The target was an ACB domain-containing protein from Metakinetoplastina.

Target sequence: MSSAQFEAATEFVRSLPKDGPVQLTDAEKLQFYALFKQATEGPVTDPQPWAVQLEKRSKWDARKAISDMSKEDAMKKYVELLVEKTANTANPWKPPQ

Starting antibody Fv, numbered sequentially along each chain: VH: QVQLQQWGAGLLKPSETLSLTCAVYGGSLSDSDWSWIRQPPGKGLEWIGEITPNGSANYNPSLKSRVTMSVDTSKNQFSLKVSSVTAADTAVYFCARLQGSLELLDVWGKGTTVTVSS VL: QSVLTQPPSASGTPGQRVSISCSGSSSILGDNSVWWYQQLPGTAPKLLIFLNNKRPSGVPDRFSGSKSGTSASLAISGLRSEDEADYYCAAVDTSIDVWVFGTGTKVTVL

Computed backbone of the complex, before any changes:
Amino acid sequence: MSSAQFEAATEFVRSLPKDGPVQLTDAEKLQFYALFKQATEGPVTDPQPWAVQLEKRSKWDARKAISDMSKEDAMKKYVELLVEKTANTANPWKPPQ
Amino acid sequence: QVQLQQWGAGLLKPSETLSLTCAVYGGSLSDSDWSWIRQPPGKGLEWIGEITPNGSANYNPSLKSRVTMSVDTSKNQFSLKVSSVTAADTAVYFCARLQGSLELLDVWGKGTTVTVSS
Amino acid sequence: QSVLTQPPSASGTPGQRVSISCSGSSSILGDNSVWWYQQLPGTAPKLLIFLNNKRPSGVPDRFSGSKSGTSASLAISGLRSEDEADYYCAAVDTSIDVWVFGTGTKVTVL
């Protein structure tokens, strides 16, 4: 899995039209966020937010759940997730060769 | 299904320390944050605080100086202490799951009536 | 002191629709979501509505919620005698990171 494929995947996700054929759930957005941060920054180092800090806690939990994943594996999983989540849409995505 | 069982002394004298315990069944204490809430007779609900499985706590500022929460992961339990009680601390005390999903405070104990004599 | 204000009481006859308002400052209800709890007499509160308008499994669809600006509302359609209870809104006050319950509304079924 090349970093070029990861960069193309992140560009596709970043450029998704709000009302387009690919619609991500909040849970899917959180998966992509956590994989992106793991791939680019590594394991979460911030302290665990309190539960009442709802958005911060959800993001932290998602990163913590994959904190043992290598940066390379996070890149691979990001690409694989995008292929999977777009496969049954009107705009399926394939990694560049 | 997560269920909560709570217990503790129900009758206290002024200046004593209130101590309540809540046991978690059907789930792990490590999967959520946990909370205590109280309700004085005939009045509304007051959130006391939350505690993470790692023991970090966030307390309501109105009570912060007198409140301590703790966890015991080996027993799957969490606890509340309120020091220097007065008649104003007379209430039903509930334990609850604060976060197991976005359905916050979704599982509650049955409550423990605490009376502080005058 | 963080406050979510509700009317102290509301009433209706069976089959009617009853609405309960909940209002607060922008730090509590600005961009923040609202939860609603039902407390039947002598029991612990039960979650009715989360994230403004979502129902947990097992809560009938005659309970609905909405939020606009710093005001939220719980509606009970097709009112039934078992709906006689106290109802509380709740939200996070993000200025101090605390969970705040509303003042409570007693619903009476006439």
């Amino acid at each position: 899995m090349s970093s070029a494929q990861f960069e193309a995947a992140t560009e596709f996700v970043r450029s998704l039209p709000k009302d387009g054929p690919v619609q991500l759930t909040d849970a899917e957005k959180l998966q992509f966020y956590a994989l992106f941060k793991q791939a680019t920054e590594g394991p979460v180092t911030d302290p665990q937010p309190w539960a009442v800090q709802l958005e911060k806690r959800s993001k932290w939990d998602a990163r913590k759940a994959i904190s043992d994943m290598s940066k390379e594996d996070a890149m691979k999983k990001y690409v694989e997730l995008l292929v999977e989540k777009t496969a049954n849409t009107a705009n399926p995505w394939k990694p560049p060769q | 299904q997560v269920q909560l069982q709570q217990w503790g002394a129900g009758l206290l004298k002024p200046s004593e320390t209130l101590s309540l315990t809540c046991a978690v069944y059907g789930g792990s204490l490590s999967d959520s944050d946990w909370s205590w809430i109280r309700q004085p007779p005939g009045k509304g609900l007051e959130w006391i605080g939350e505690i993470t499985p790692n023991g970090s706590a966030n307390y309501n500022p109105s009570l912060k100086s007198r409140v301590t929460m703790s966890v015991d992961t080996s027993k799957n339990q969490f606890s509340l202490k309120v020091s220097s009680v007065t008649a104003a601390d007379t209430a039903v005390y509930f334990c609850a799951r604060l976060q197991g999903s976005l359905e916050l405070l979704d599982v509650w104990g049955k409550g423990t009536t605490v009376t502080v004599s005058s | 002191q963080s406050v979510l204000t509700q009317p102290p009481s509301a009433s209706g006859t069976p089959g009617q629709r009853v609405s309960i308002s909940c209002s607060g400052s922008s730090s509590i209800l600005g961009d923040n979501s609202v939860w609603w709890y039902q407390q039947l007499p002598g029991t612990a509160p039960k979650l009715l509505i989360f994230l403004n308008n979502k129902r947990p499994s097992g809560v009938p669809d005659r309970f609905s919620g909405s939020k606009s600006g710093t005001s939220a509302s719980l509606a009970i359609s097709g009112l039934r005698s078992e709906d006689e209870a106290d109802y509380y809104c709740a939200a996070v006050d993000t200025s101090i990171d605390v969970w705040v319950f509303g003042t409570g509304t007693k619903v009476t079924v006439l």

All structures and changes in binding were computed, not measured.

With tyrosine in place of light-chain Val92, the antibody was predicted to bind less readily than the starting design, the initial incumbent. This CDR-L3 valine had rested against target Val52. The tyrosine variant could not be placed reliably, but its ring may have been too large for that small hydrophobic contact.

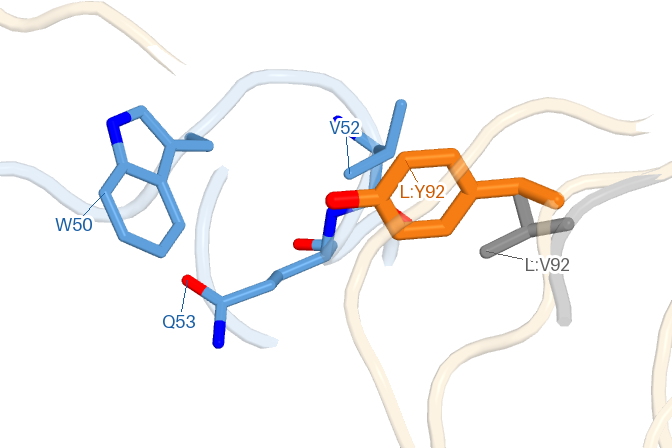
Tyrosine (orange) in place of light-chain Val92 (gray), overlaid on the earlier pose, with target Trp50, Val52 and Gln53 in blue. Throughout, dashed lines are the polar contacts of just the one model drawn; a bond that most other predictions lack is treated as absent in the text.

Methionine in place of the same light-chain Val92 was predicted to be strongly destabilizing for binding. Its modelled position was also uncertain. Since both a flexible chain and a rigid ring did worse, the space beside target Val52 probably suited a compact side chain.

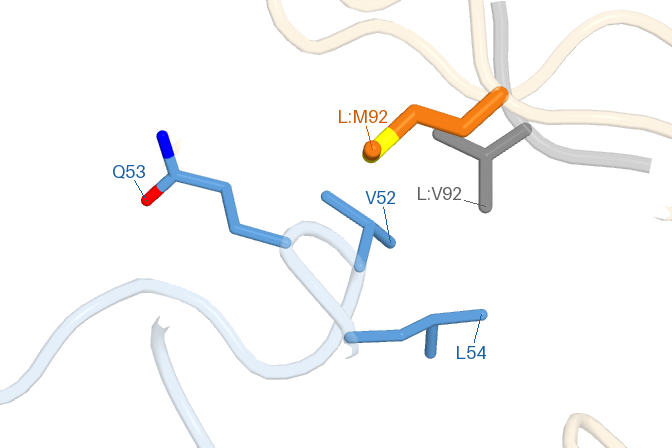
Methionine in place of light-chain Val92, with target Val52, Gln53 and Leu54.

For tyrosine in place of heavy-chain Glu50, computed binding was far weaker than the incumbent's. This CDR-H2 glutamate had lain against target Trp50, Ala51 and Val52 and hydrogen-bonded to the backbone of the latter two. A carboxylate is a good acceptor for a loop's exposed amides, and tyrosine presumably could not stand in for it, though no dependable pose emerged.

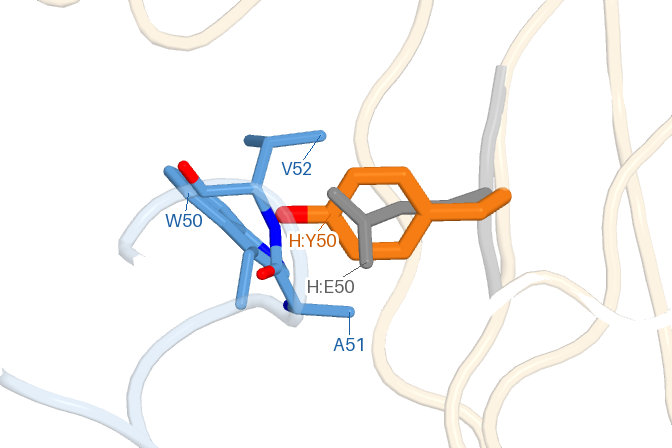
Tyrosine in place of heavy-chain Glu50, overlaid on the earlier pose, with target Trp50, Ala51 and Val52.

Glycine in place of light-chain Asp97 gave much lower predicted affinity. The aspartate, in CDR-L3, had touched and hydrogen-bonded to target Gln53. The variant's geometry was unresolved, but glycine had no side chain to offer the glutamine and may also have loosened the CDR.

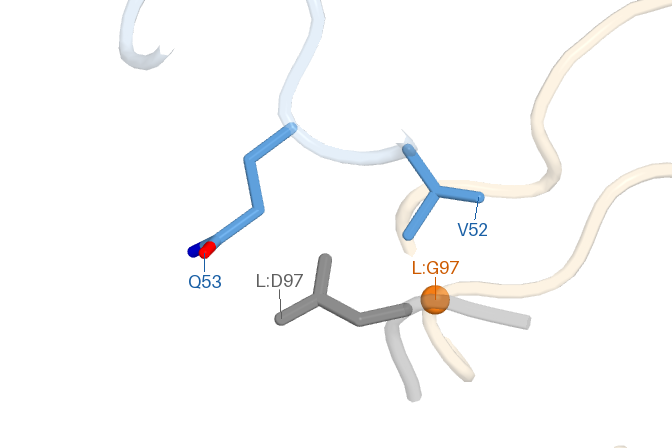
Glycine in place of light-chain Asp97, with target Val52 and Gln53.

With methionine in place of heavy-chain Asp33, the modelled interaction was weakened. From CDR-H1, the aspartate had formed a salt bridge with target Arg57, besides touching target Ala51 and hydrogen-bonding to its backbone. Methionine yielded no trustworthy pose, but losing the charge opposite the arginine was a plausible cost.

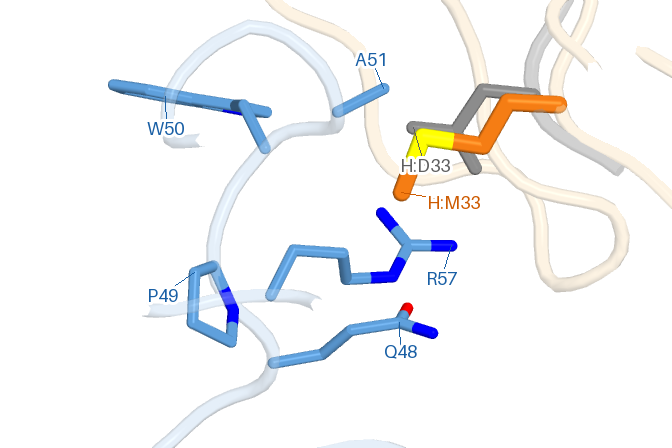
Methionine in place of heavy-chain Asp33, overlaid on the earlier pose, with target Ala51 and Arg57.

With lysine in place of heavy-chain Thr52, the antibody was predicted to bind more readily. The short CDR-H2 threonine had only grazed target Gln48 and Trp50. Lysine lay against both and hydrogen-bonded to the Gln48 backbone, suggesting that its reach and terminal amine suited this loop. Heavy-chain Ser56 also met target Trp50, while heavy-chain Asp33 lost its hold on target Ala51. This variant became the incumbent.

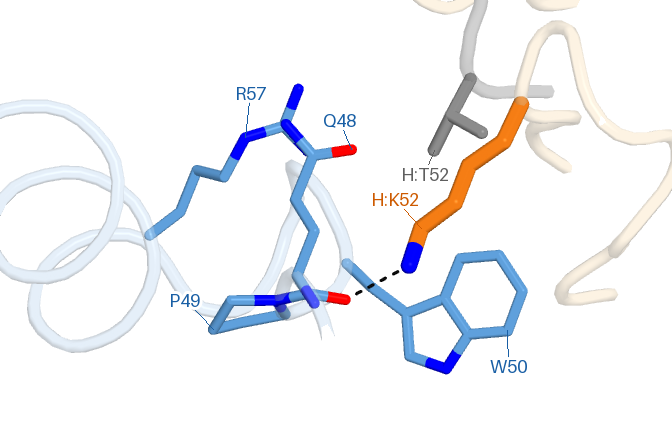
Lysine in place of heavy-chain Thr52, with target Gln48, Pro49, Trp50 and Arg57.

Tyrosine in place of light-chain Ser33 was roughly neutral for predicted binding. The CDR-L1 serine had made no consistent contact, whereas tyrosine hydrogen-bonded to target Asp26. Such a bond may gain little over those both groups can make with water. The edit was not kept.

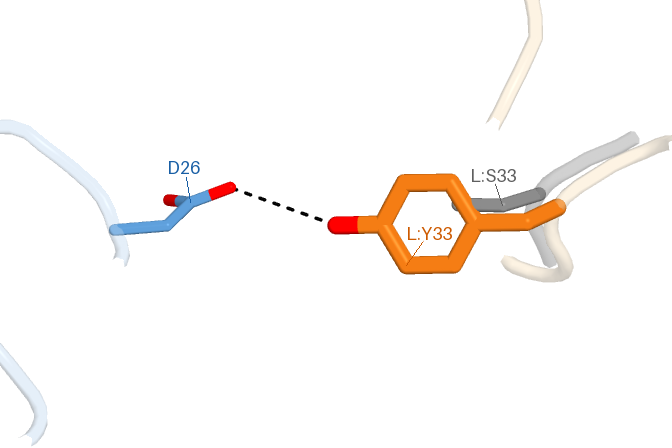
Tyrosine in place of light-chain Ser33, with target Asp26.

For glutamate in place of heavy-chain Asp33, computed binding was on par with the incumbent's. The longer acid kept the salt bridge to target Arg57 and restored the contact and backbone hydrogen bond with target Ala51. However, heavy-chain Glu50 lost its packing against that alanine and its bond to the target Val52 backbone. The gains and losses may have cancelled, and aspartate stayed.

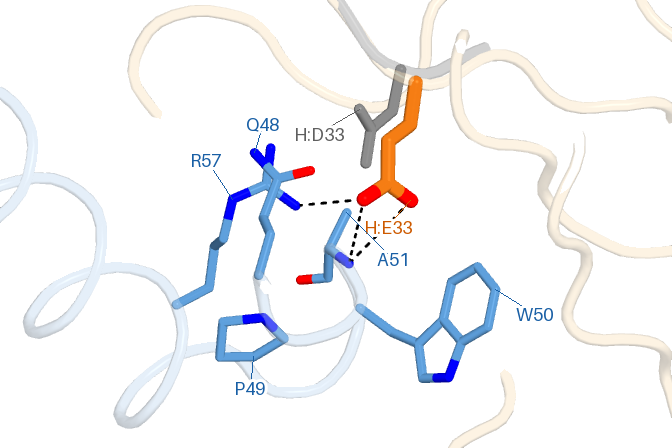
Glutamate in place of heavy-chain Asp33, with target Ala51 and Arg57.

Methionine in place of heavy-chain Ser56 gave similar predicted affinity. Either residue at this CDR-H2 position leaned on target Trp50, so the extra hydrophobic length apparently added little. Packing gained elsewhere, against target Ala51 and Gln53, brought no clear benefit either, and serine remained.

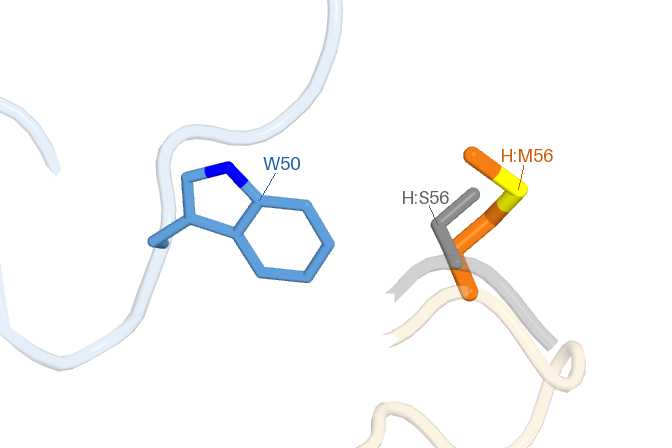
Methionine in place of heavy-chain Ser56, with target Trp50.

When tyrosine in place of heavy-chain Glu50 was tried again, now alongside heavy-chain Lys52, the modelled interaction was greatly weakened. Once more no reliable pose emerged. The lysine evidently could not compensate for removing the glutamate's bonds to the backbone of target Ala51 and Val52.

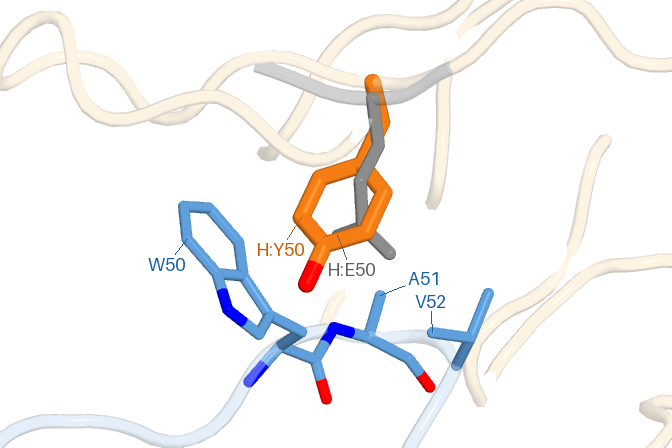
Tyrosine in place of heavy-chain Glu50, superimposed on the earlier pose, with target Trp50, Ala51 and Val52.

With glycine in place of heavy-chain Glu50, the antibody was predicted to bind far less readily. The complex was poorly defined, but glycine could hardly have crowded the target loop. That pointed to the missing glutamate contacts as a cost shared with the tyrosine variants.

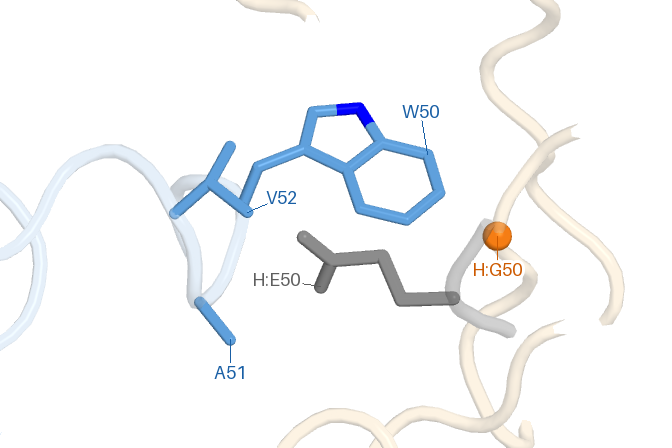
Glycine in place of heavy-chain Glu50, with target Trp50, Ala51 and Val52.

Tyrosine in place of heavy-chain Ala57 was predicted to destabilize binding. Both residues only brushed target Trp50 from CDR-H2, and the variant even gained packing elsewhere, against target Ala51 and Gln53. The contacts did not explain the decline.

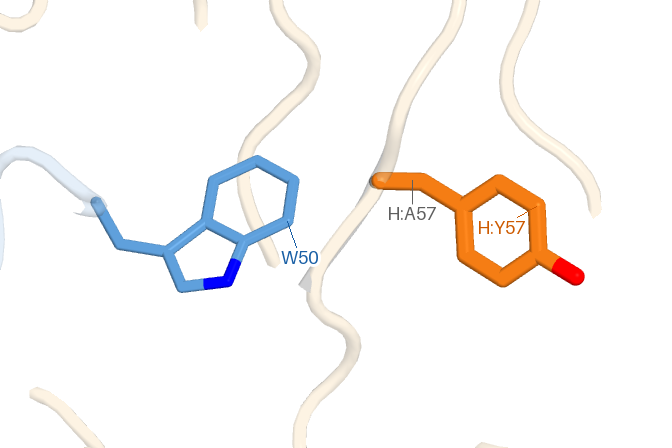
Tyrosine in place of heavy-chain Ala57, with target Trp50.

For tryptophan in place of heavy-chain Glu50, computed binding was far weaker than the incumbent's. Its placement was uncertain, but an indole cannot accept hydrogen bonds from the target backbone as a carboxylate does. With tiny and bulky replacements faring so poorly, glutamate's chemistry seemed the likeliest requirement.

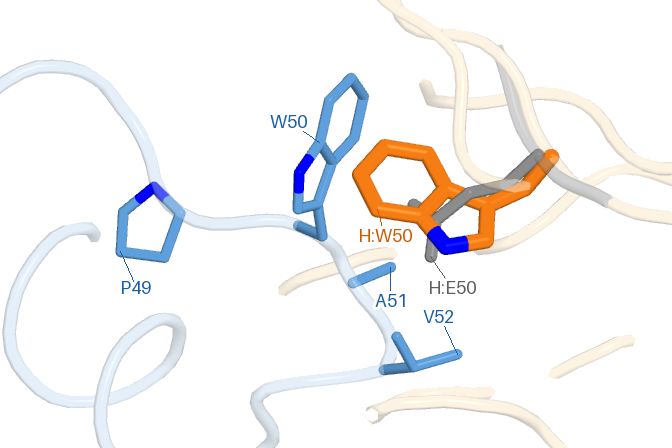
Tryptophan in place of heavy-chain Glu50, overlaid on the earlier pose, with target Pro49, Trp50, Ala51 and Val52.

Leucine in place of light-chain Trp99 gave higher predicted affinity. The CDR-L3 tryptophan had only skimmed target Val52 in the incumbent, and leucine made no lasting target contact, so the benefit was probably indirect. Heavy-chain Asp33 regained its contact and backbone bond with target Ala51, and heavy-chain Leu104 met target Leu54 as light-chain Val92 left it. Removing bulk may have let the neighboring loops settle differently. The edit was carried forward.

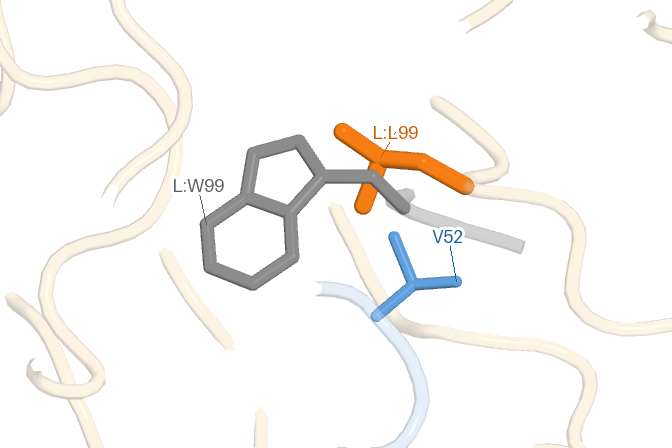
Leucine in place of light-chain Trp99, with target Val52.

With leucine in place of heavy-chain Glu103, the modelled interaction was strengthened. The CDR-H3 glutamate had lacked a steady partner on the target, whereas leucine nestled against target Ala51 and Val52, nonpolar side chains that likely favored it over a charge. Heavy-chain Ser101 also gained a hydrogen bond to target Asp61. Although heavy-chain Asp33 let go of target Ala51, and heavy-chain Leu104 of target Leu54, this variant became the incumbent.

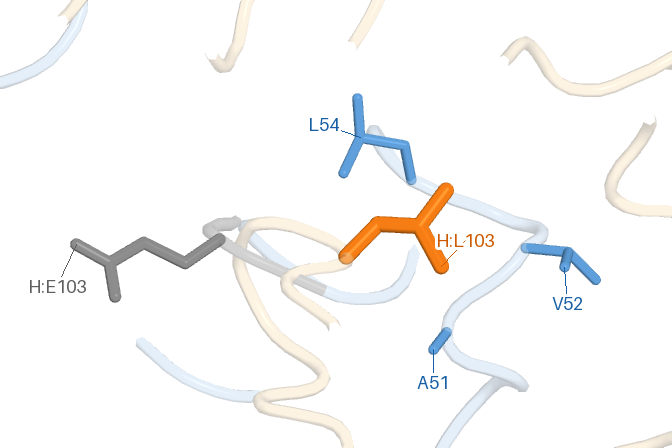
Leucine in place of heavy-chain Glu103, with the old binder overlaid on the new pose beside target Ala51, Val52 and Leu54.

With phenylalanine in place of heavy-chain Leu102, the antibody was predicted to bind less readily. This CDR-H3 leucine had made only glancing contact with target Leu54, while the ring packed against target Leu30. Why that exchange was unfavorable was unclear from the contacts.

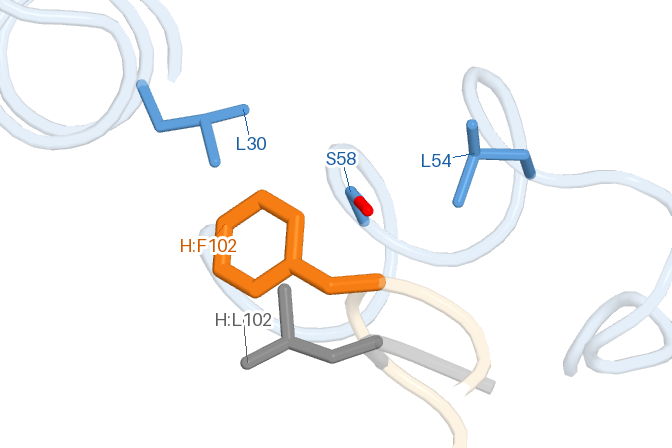
Phenylalanine in place of heavy-chain Leu102, with target Leu30, Leu54 and Ser58.

Lysine in place of heavy-chain Gly100 was predicted to destabilize binding. Glycine had sat at the edge of contact with target Ala51, Arg57 and Asp61, and lysine merely grazed Asp61 without forming a salt bridge. Heavy-chain Ser101 lost its bond to that aspartate, and heavy-chain Leu103 came away from target Ala51 and Val52. Adding a side chain may have reshaped CDR-H3 at a cost that packing gained elsewhere did not repay.

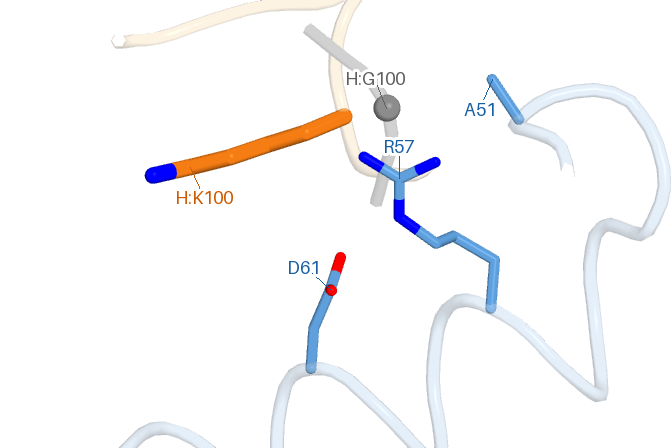
Lysine in place of heavy-chain Gly100, with target Ala51, Arg57 and Asp61.

The best design overall combined lysine in place of heavy-chain Thr52, leucine in place of light-chain Trp99 and leucine in place of heavy-chain Glu103. Its predicted binding was far better than the starting design's, with moderate confidence in the modelled interface.

Final sequence: VH: QVQLQQWGAGLLKPSETLSLTCAVYGGSLSDSDWSWIRQPPGKGLEWIGEIKPNGSANYNPSLKSRVTMSVDTSKNQFSLKVSSVTAADTAVYFCARLQGSLLLLDVWGKGTTVTVSS VL: QSVLTQPPSASGTPGQRVSISCSGSSSILGDNSVWWYQQLPGTAPKLLIFLNNKRPSGVPDRFSGSKSGTSASLAISGLRSEDEADYYCAAVDTSIDVLVFGTGTKVTVL

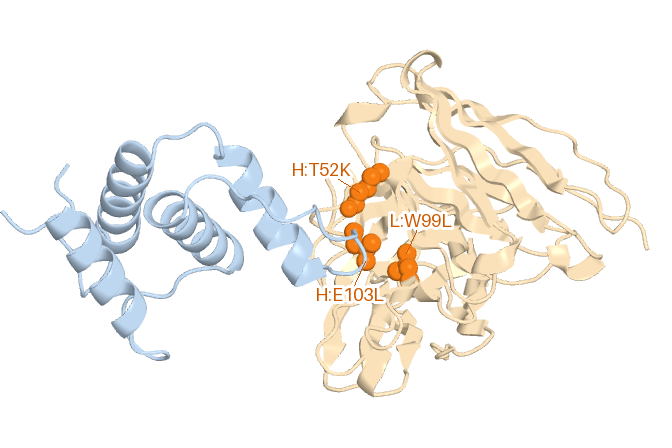
The final complex, with the target in pale blue, the antibody in pale orange and side chains that differ from the start as orange spheres.

The predictions favored a binder that gripped the target loop around Trp50, Ala51 and Val52 by both backbone and side chains. For the backbone, that meant glutamate at heavy-chain position 50 and a long hydrogen-bond donor, lysine, at heavy-chain position 52. For packing, heavy-chain Lys52, Ser56 and Asn58 met target Trp50, while hydrophobic heavy-chain Trp47, Leu98 and Leu103 and a compact light-chain Val92 covered the target's Ala51 and Val52 patch. On the adjoining helix, target Arg57 was best served by either acid at heavy-chain position 33, target Asp61 paired with heavy-chain Ser101, and target Leu54 rested against light-chain Trp35.

The predictions also favored keeping light-chain Asp97 and heavy-chain Gly100, and preferred leucine to tryptophan at light-chain position 99. They argued against replacing heavy-chain Glu50, enlarging light-chain Val92, or putting the tested aromatic rings at heavy-chain positions 57 and 102. An extra contact outside the main site did not by itself improve predicted binding.